The target is the bacterial protein HrgC.

Target sequence: MAREVFLKNNMGVVKSGYVGFSWTVFFFGCFAPLFRGNFSWFLIMAFVGIVRVIAERLPPEYYASSNGQMWFSIIFIVIHLFFSFTYNKFYTQGLIGKGFYPADNVSELLLKKYRIL

Starting minibinder: SEEERAFMRFFRVNDQLIRANYELLVLLIRQYVGGEDVAEEIEAQIERVASLQAELREAIRQLEEALQ

Computed backbone of the complex, before any changes:
Amino acid sequence: MAREVFLKNNMGVVKSGYVGFSWTVFFFGCFAPLFRGNFSWFLIMAFVGIVRVIAERLPPEYYASSNGQMWFSIIFIVIHLFFSFTYNKFYTQGLIGKGFYPADNVSELLLKKYRIL
Amino acid sequence: SEEERAFMRFFRVNDQLIRANYELLVLLIRQYVGGEDVAEEIEAQIERVASLQAELREAIRQLEEALQ
Repeated sequence: MAREVFLKNNMGVVKSGYVGFSWTVFFFGCFAPLFRGNFSWFLIMAFVGIVRVIAERLPPEYYASSNGQMWFSIIFIVIHLFFSFTYNKFYTQGLIGKGFYPADNVSELLLKKYRIL
Repeated sequence: SEEERAFMRFFRVNDQLIRANYELLVLLIRQYVGGEDVAEEIEAQIERVASLQAELREAIRQLEEALQ
């Protein structure tokens, strides 16, 4: 379950970060970072989808085989679970890399617990 | 076994949802970047994504029960 943390920068901007598994990425895919305004991660996840669409256009004999379809399904489920498990951590680490820091002690403790700090 | 059937349902529905989200993205690109009129297809795909999300929640519930 994702837990909310609060970060601020030297300009006084406060942003929400999250720690833990992202159910929003799990159910909504690339639309989850899009709704948060995180266009970098939206584009990363959308690129994965474009790659899958292009890969499905491979020569019919390769893609038509049950091995080819099963292989693509497995690969993209693993990628999707990877994004679901790690997106919140990477998003919050990205905020820290942009000069954001914990806005309160609870957020600081959560960020240390999840090894983001 | 019941555990295997529940896992296979989870796997199948999860893959279907992943594909449906990408298909929705493609439709949105066609409508708003490509200038195509696919508004009806977008609405139908939104409903399909919502239906698959509900089915996936049920598949997760069944898998949790089967593992008890």

All structures and binding outcomes here are predictions from modelled interfaces, not measurements.

Design 1 makes the replacement I60W in the binder's second helix, where Ile60 rests on the target's Phe26. My read is a probable loss in predicted affinity, so the starting sequence remains the working design. No reliable pose emerges; tryptophan may be too bulky here.

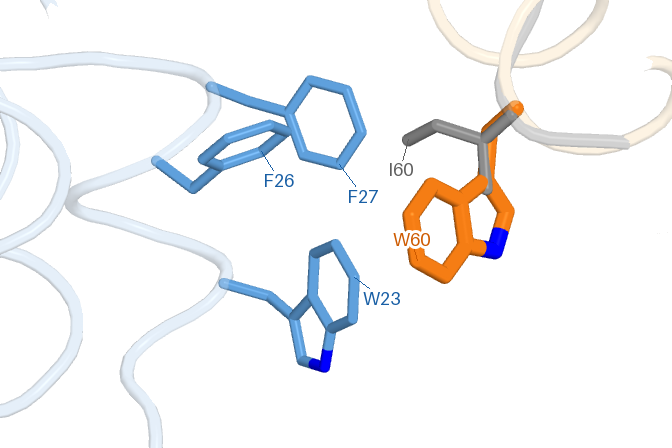
I60W overlaid on the earlier pose, with the old side chain gray, the new one orange, and target Trp23, Phe26 and Phe27 blue. Each close-up shows one of several predicted models, with close polar atoms joined by dashes; the discussion ignores those that don't recur across predictions.

Design 2 combines R19Q and N21I in the first helix. Arg19 forms a salt bridge with target Glu56 near target Arg52, while Asn21 hydrogen-bonds to the target's Phe27 backbone and touches its Phe28. Bearing these replacements, the binder is predicted to bind less strongly, and both are dropped. Its placement is uncertain, but glutamine cannot keep the salt bridge, nor isoleucine the hydrogen bond.

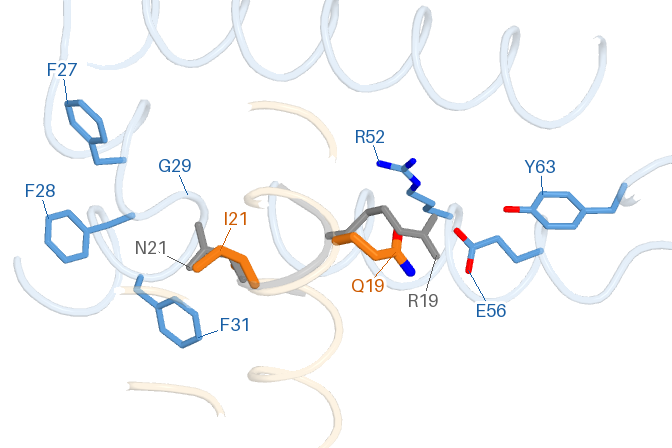
R19Q and N21I overlaid on the earlier pose, near target Phe27, Phe28, Arg52 and Glu56.

Design 3 carries S1E and I18D. Ser1 has no lasting contact, whereas first-helix Ile18 lies against target Ile77 and His80. Scoring suggests poorer predicted binding, and neither is kept. The pose is unresolved; burying a charge in a hydrophobic contact is a plausible cost.

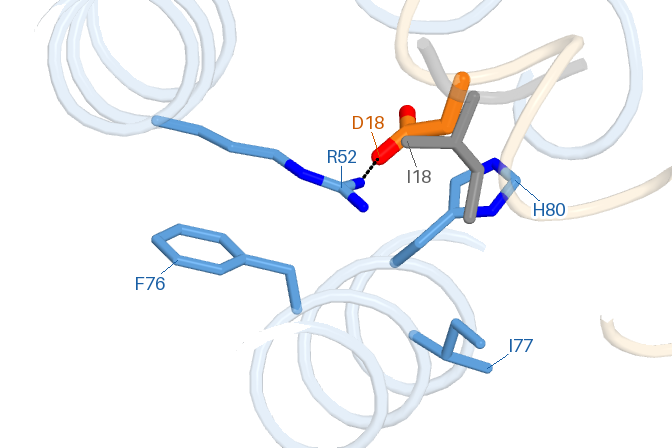
I18D with target Arg52, Phe76, Ile77 and His80.

Design 4 makes F11Y and L25M in the first helix. Phe11 touches target Ile74 and Ile77, and Leu25 meets target Phe31, Phe42 and Ala46. If both are introduced, binding is expected to weaken, so the working design stands. Without a dependable pose, neither the added hydroxyl nor the more flexible methionine can be singled out.

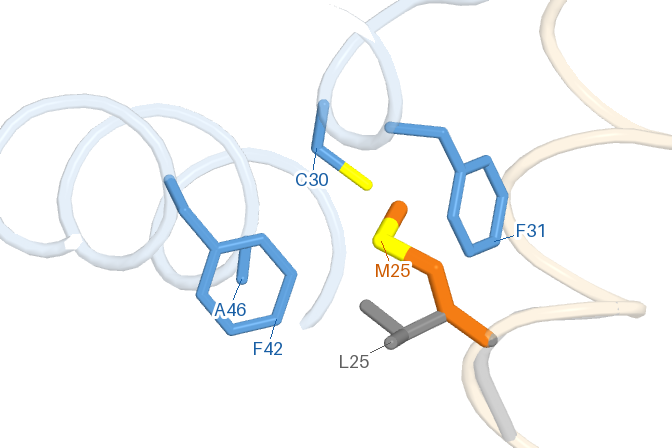
L25M overlaid on the earlier pose, near target Phe31, Phe42 and Ala46.

Design 5 pairs N14Y with R19K. First-helix Asn14 touches target Phe26, and Arg19 pairs with target Glu56. Honestly, this looks like a large predicted improvement, and it becomes the working design. Tyr14 spans target Phe26, Ile77 and Leu81. Lys19 keeps the salt bridge and lies against target Arg52 despite their like charges, while binder Asp15 loses its hydrogen bond to target Ser73. The ring's wider hydrophobic coverage probably helps, though lysine may contribute.

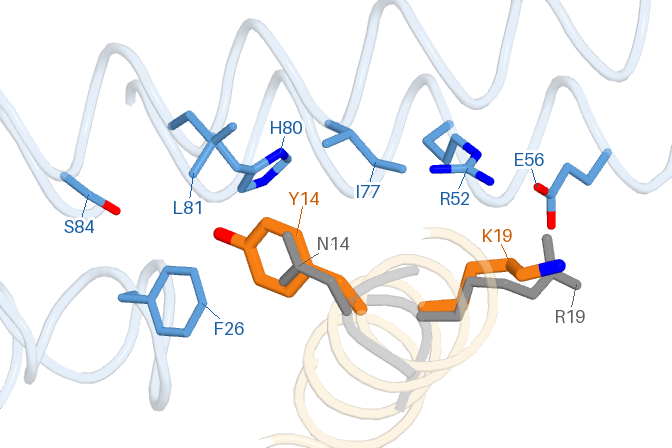
N14Y and R19K with target Phe26, Arg52, Glu56, Ile77 and Leu81.

Design 6 tries D15Q and I18D. Asp15 forms a salt bridge with target Arg52, and Ile18 contacts target Ile77 and His80. My read is a large loss in predicted affinity, and both are discarded. No trustworthy complex forms, perhaps because a paired charge is removed while another is placed against a nonpolar surface.

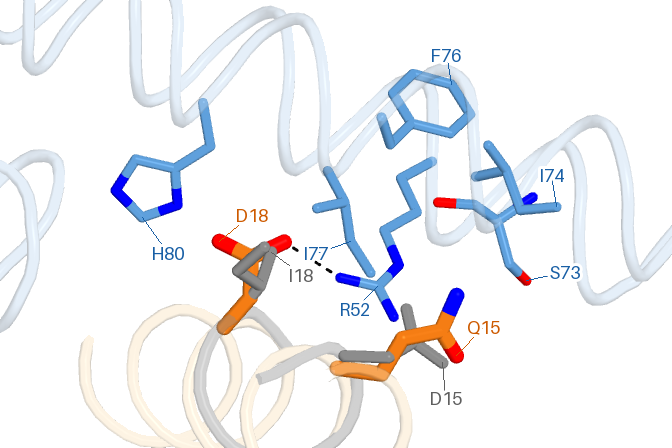
D15Q and I18D with target Arg52, Ser73, Ile77 and His80.

Design 7 introduces E4P in the first helix and E58D in the second. Neither glutamate consistently touches the target. Bearing these replacements, the binder is predicted to bind more strongly, and both join the working design. The new residues also stay clear of the target. Binder Asp15 regains its hydrogen bond to target Ser73, but direct contacts at the replaced positions do not explain the gain.

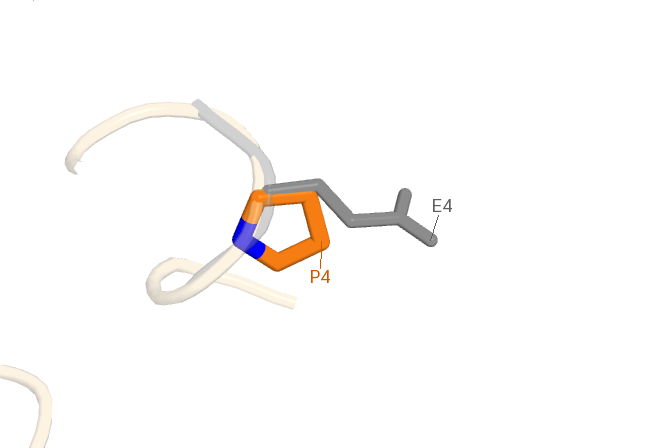
E4P, with no target residue close enough to draw.

Design 8 makes F10Y and I60V, one on each helix, at residues that both lean on target Phe26. Scoring suggests much poorer predicted binding, and neither is retained. The binding arrangement is uncertain; added polarity or a shorter side chain could loosen the fit around that ring.

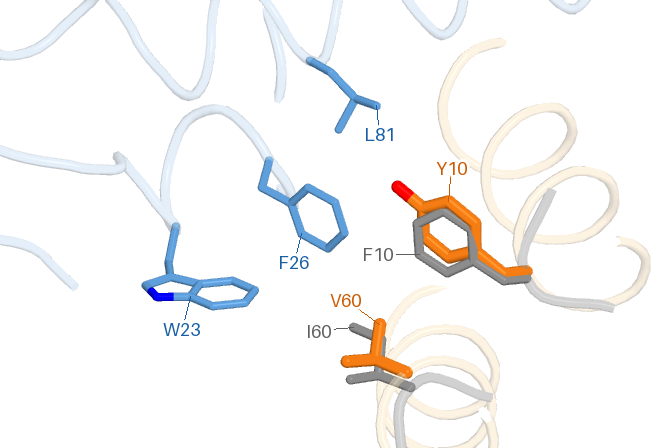
F10Y and I60V with target Trp23, Phe26 and Leu81.

Design 9 combines Y14N and L24G in the first helix. Tyr14 covers target Phe26, Ile77 and Leu81, and Leu24 touches target Phe31. If these are introduced, binding is expected to weaken sharply, so the working design stays. No pose is convincing. Both replacements remove hydrophobic surface, and glycine may also destabilize the helix.

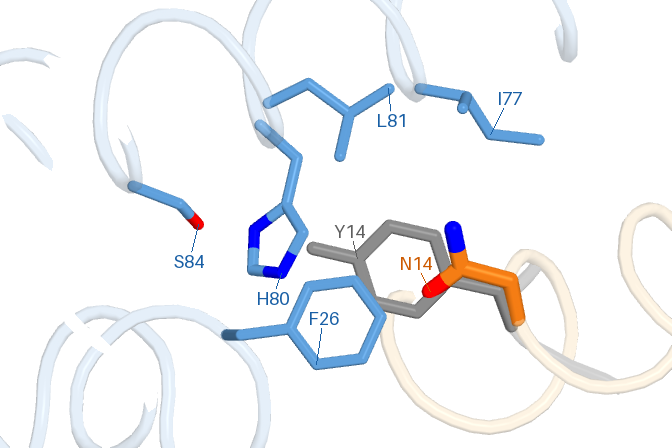
Y14N with target Phe26, Ile77 and Leu81.

Design 10 carries Y14F and D15E. Tyr14 sits on the same patch, and Asp15 engages target Arg52 and Ser73. Honestly, the prediction looks like a large step backward, and both are dropped. Phe14 keeps the patch and adds target His80. Glu15 keeps both polar links but approaches the target's negative Glu56, and binder Tyr22 loses contact with target His80. Charge repulsion may be responsible, though the missing hydroxyl cannot be excluded.

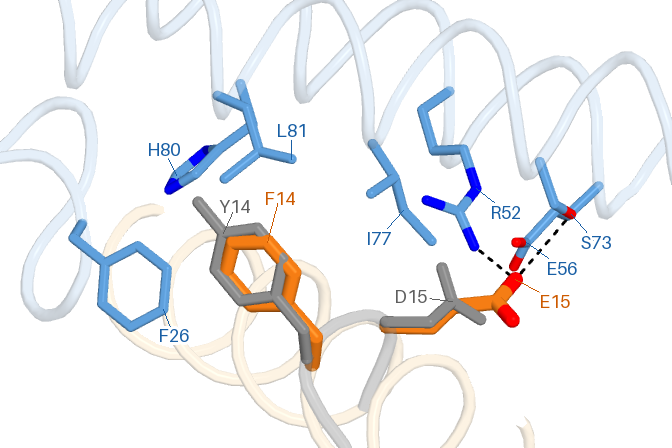
Y14F and D15E with target Phe26, Arg52, Glu56, Ser73 and His80.

Design 11 tries I18V and L25F. Ile18 meets target Ile77 and His80, and Leu25 meets target Phe31, Phe42 and Ala46. My read is a steep fall in predicted affinity, so neither is kept. Val18 no longer reaches target Ile77, and Phe25 loses target Ala46. Poorer fit at either site may outweigh new contacts from Tyr14 to target His80 and Lys19 to target Glu56.

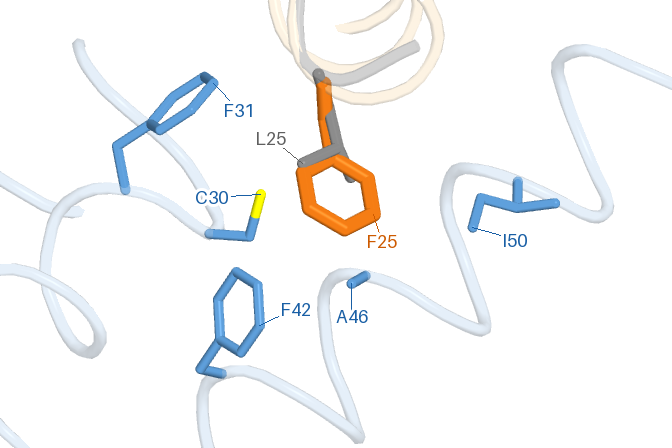
L25F with target Phe31, Phe42 and Ala46.

Design 12 makes Y14V and L25V, at residues facing the target's Phe26 and Phe31 patches respectively. Bearing both valines, the binder is predicted to bind far less strongly, and they are set aside. Val14 touches only target Phe26, and Val25 trades target Phe42 and Ala46 for Ile50. Binder Tyr22 and Ile60 also lose target His80 and Phe26, respectively. Valine is probably too short at one or both sites.

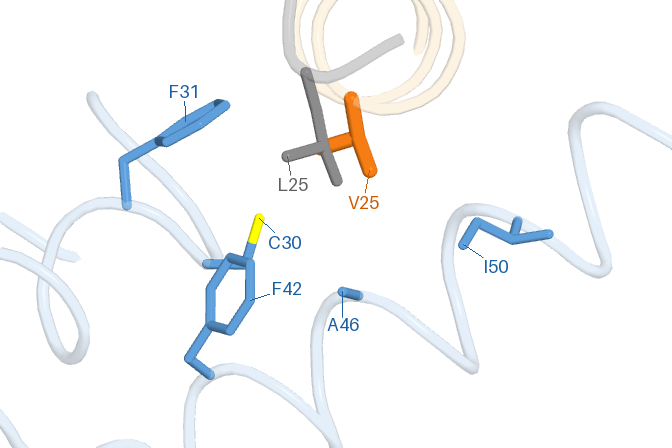
L25V with target Phe31, Phe42, Ala46 and Ile50.

Design 13 makes Y22F alone. In the working design, first-helix Tyr22 touches target Gly49 and His80, and hydrogen-bonds to that histidine and the target's Met45 and Gly49 backbone. Scoring suggests better predicted binding, and this becomes the working design. Phe22 lies on target Gly49, Ile50 and Val53; Tyr14 gains target His80, while Leu25 loses target Ala46. The hydroxyl's bonds may not have repaid the cost of shedding water, and without it the ring appears free to settle on nonpolar surface.

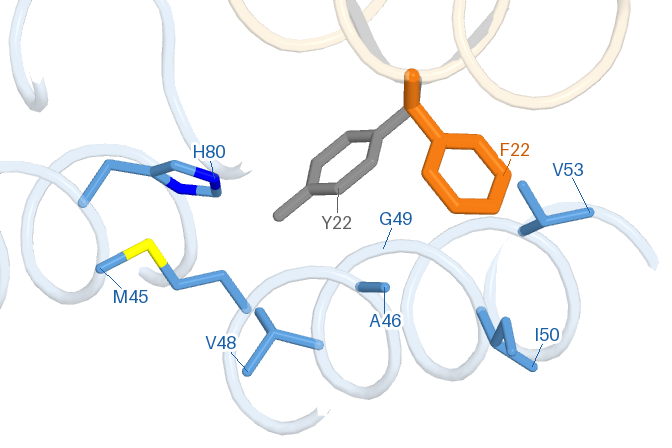
Y22F with target Met45, Gly49, Ile50, Val53 and His80.

Design 14 pairs Y14V with Q53F. Tyr14 covers target Phe26, Ile77, His80 and Leu81. Second-helix Gln53 touches target Phe27 and Phe28 and hydrogen-bonds to the former's backbone. If both are introduced, binding is expected to weaken greatly, so neither carries forward. The pose is unreliable; losing either the tyrosine ring or the backbone bond could matter.

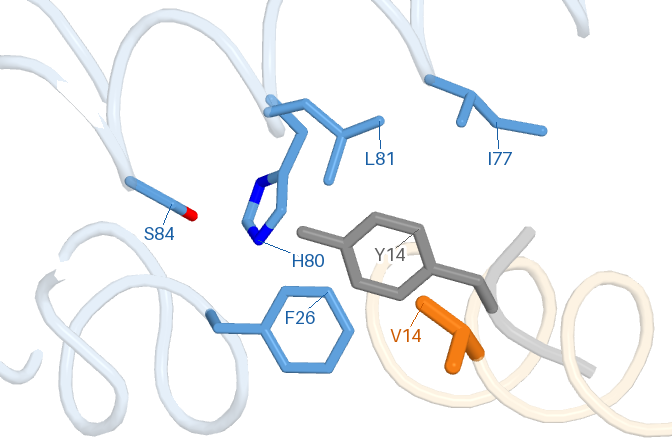
Y14V with target Phe26, Ile77, His80 and Leu81.

Design 15 carries F22I and L25T. Phe22 contacts target Gly49, Ile50 and Val53, and Leu25 contacts target Phe31 and Phe42. Honestly, this looks like a step backward in modelled binding, and the working design stands. Ile22 meets target Gly49 and Arg52, Thr25 reaches only target Cys30, and binder Asn21 loses target Phe28. Reduced hydrophobic packing is the likely cause.

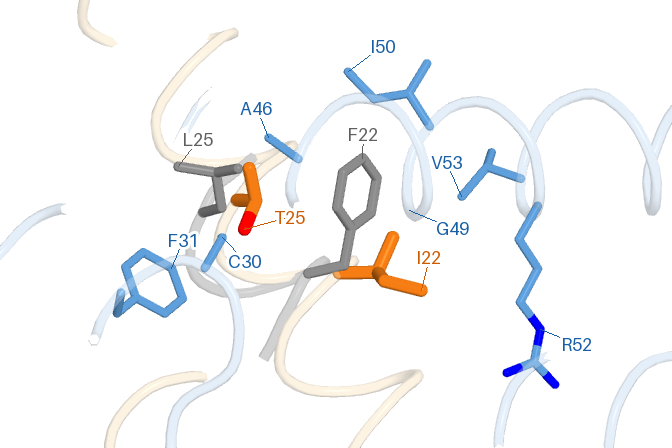
F22I and L25T with target Cys30, Phe31, Gly49, Arg52 and Val53.

Design 16 tries F11M and K19L. Phe11 touches target Ile77, and Lys19 lies along target Arg52 while pairing with target Glu56. My read is a probable loss in predicted affinity, and both are dropped. Met11 reaches target Ile74 and Ile77, and Leu19 touches target Arg52, Val53 and Glu56. The extra packing seems not to offset losing the salt bridge and the bond from binder Asp15 to target Ser73.

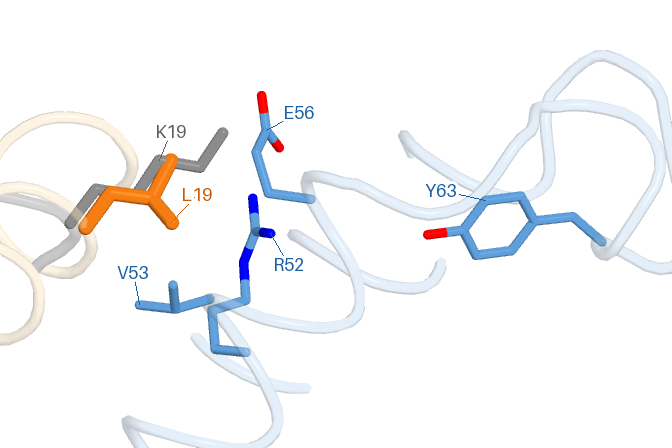
K19L with target Arg52, Val53, Glu56 and Tyr63.

Design 13 is the best overall. It carries E4P, N14Y, R19K, Y22F and E58D, has a confidently modelled interface, and is predicted to bind far better than the start.

Final sequence: SEEPRAFMRFFRVYDQLIKANFELLVLLIRQYVGGEDVAEEIEAQIERVASLQAELRDAIRQLEEALQ

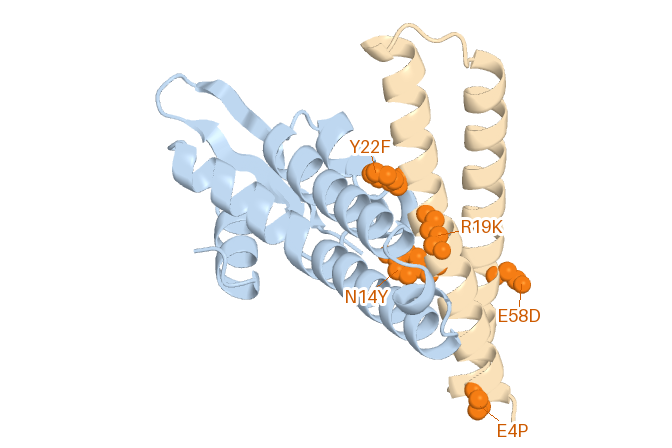
The final complex, with the target pale blue, the binder pale orange and side chains differing from the start as orange spheres.

Against HrgC, the predictions favor a broad hydrophobic face on the binder's first helix. Tyr14 spans the target's Phe26 and Ile77 patch, Ile18 meets target Ile77 and His80, Phe22 covers target Gly49, Ile50 and Val53, and Leu25 fits target Phe31 and Phe42. Binder Phe10, Phe11, Leu24 and Ile60 extend this packing. Only the preference for phenylalanine over tyrosine at 22 is an isolated gain; most other preferences are inferred from paired replacements.

The favored designs also keep specific polar partners: Asp15 for target Arg52 and Ser73, a positive residue at 19 for target Glu56, and amides at 21 and 53 for the target's Phe27 backbone. On the binder, the predictions argue against small residues at 14, aspartate or valine at 18, tryptophan at 60, and exchanging Leu25 for methionine, phenylalanine, valine or threonine.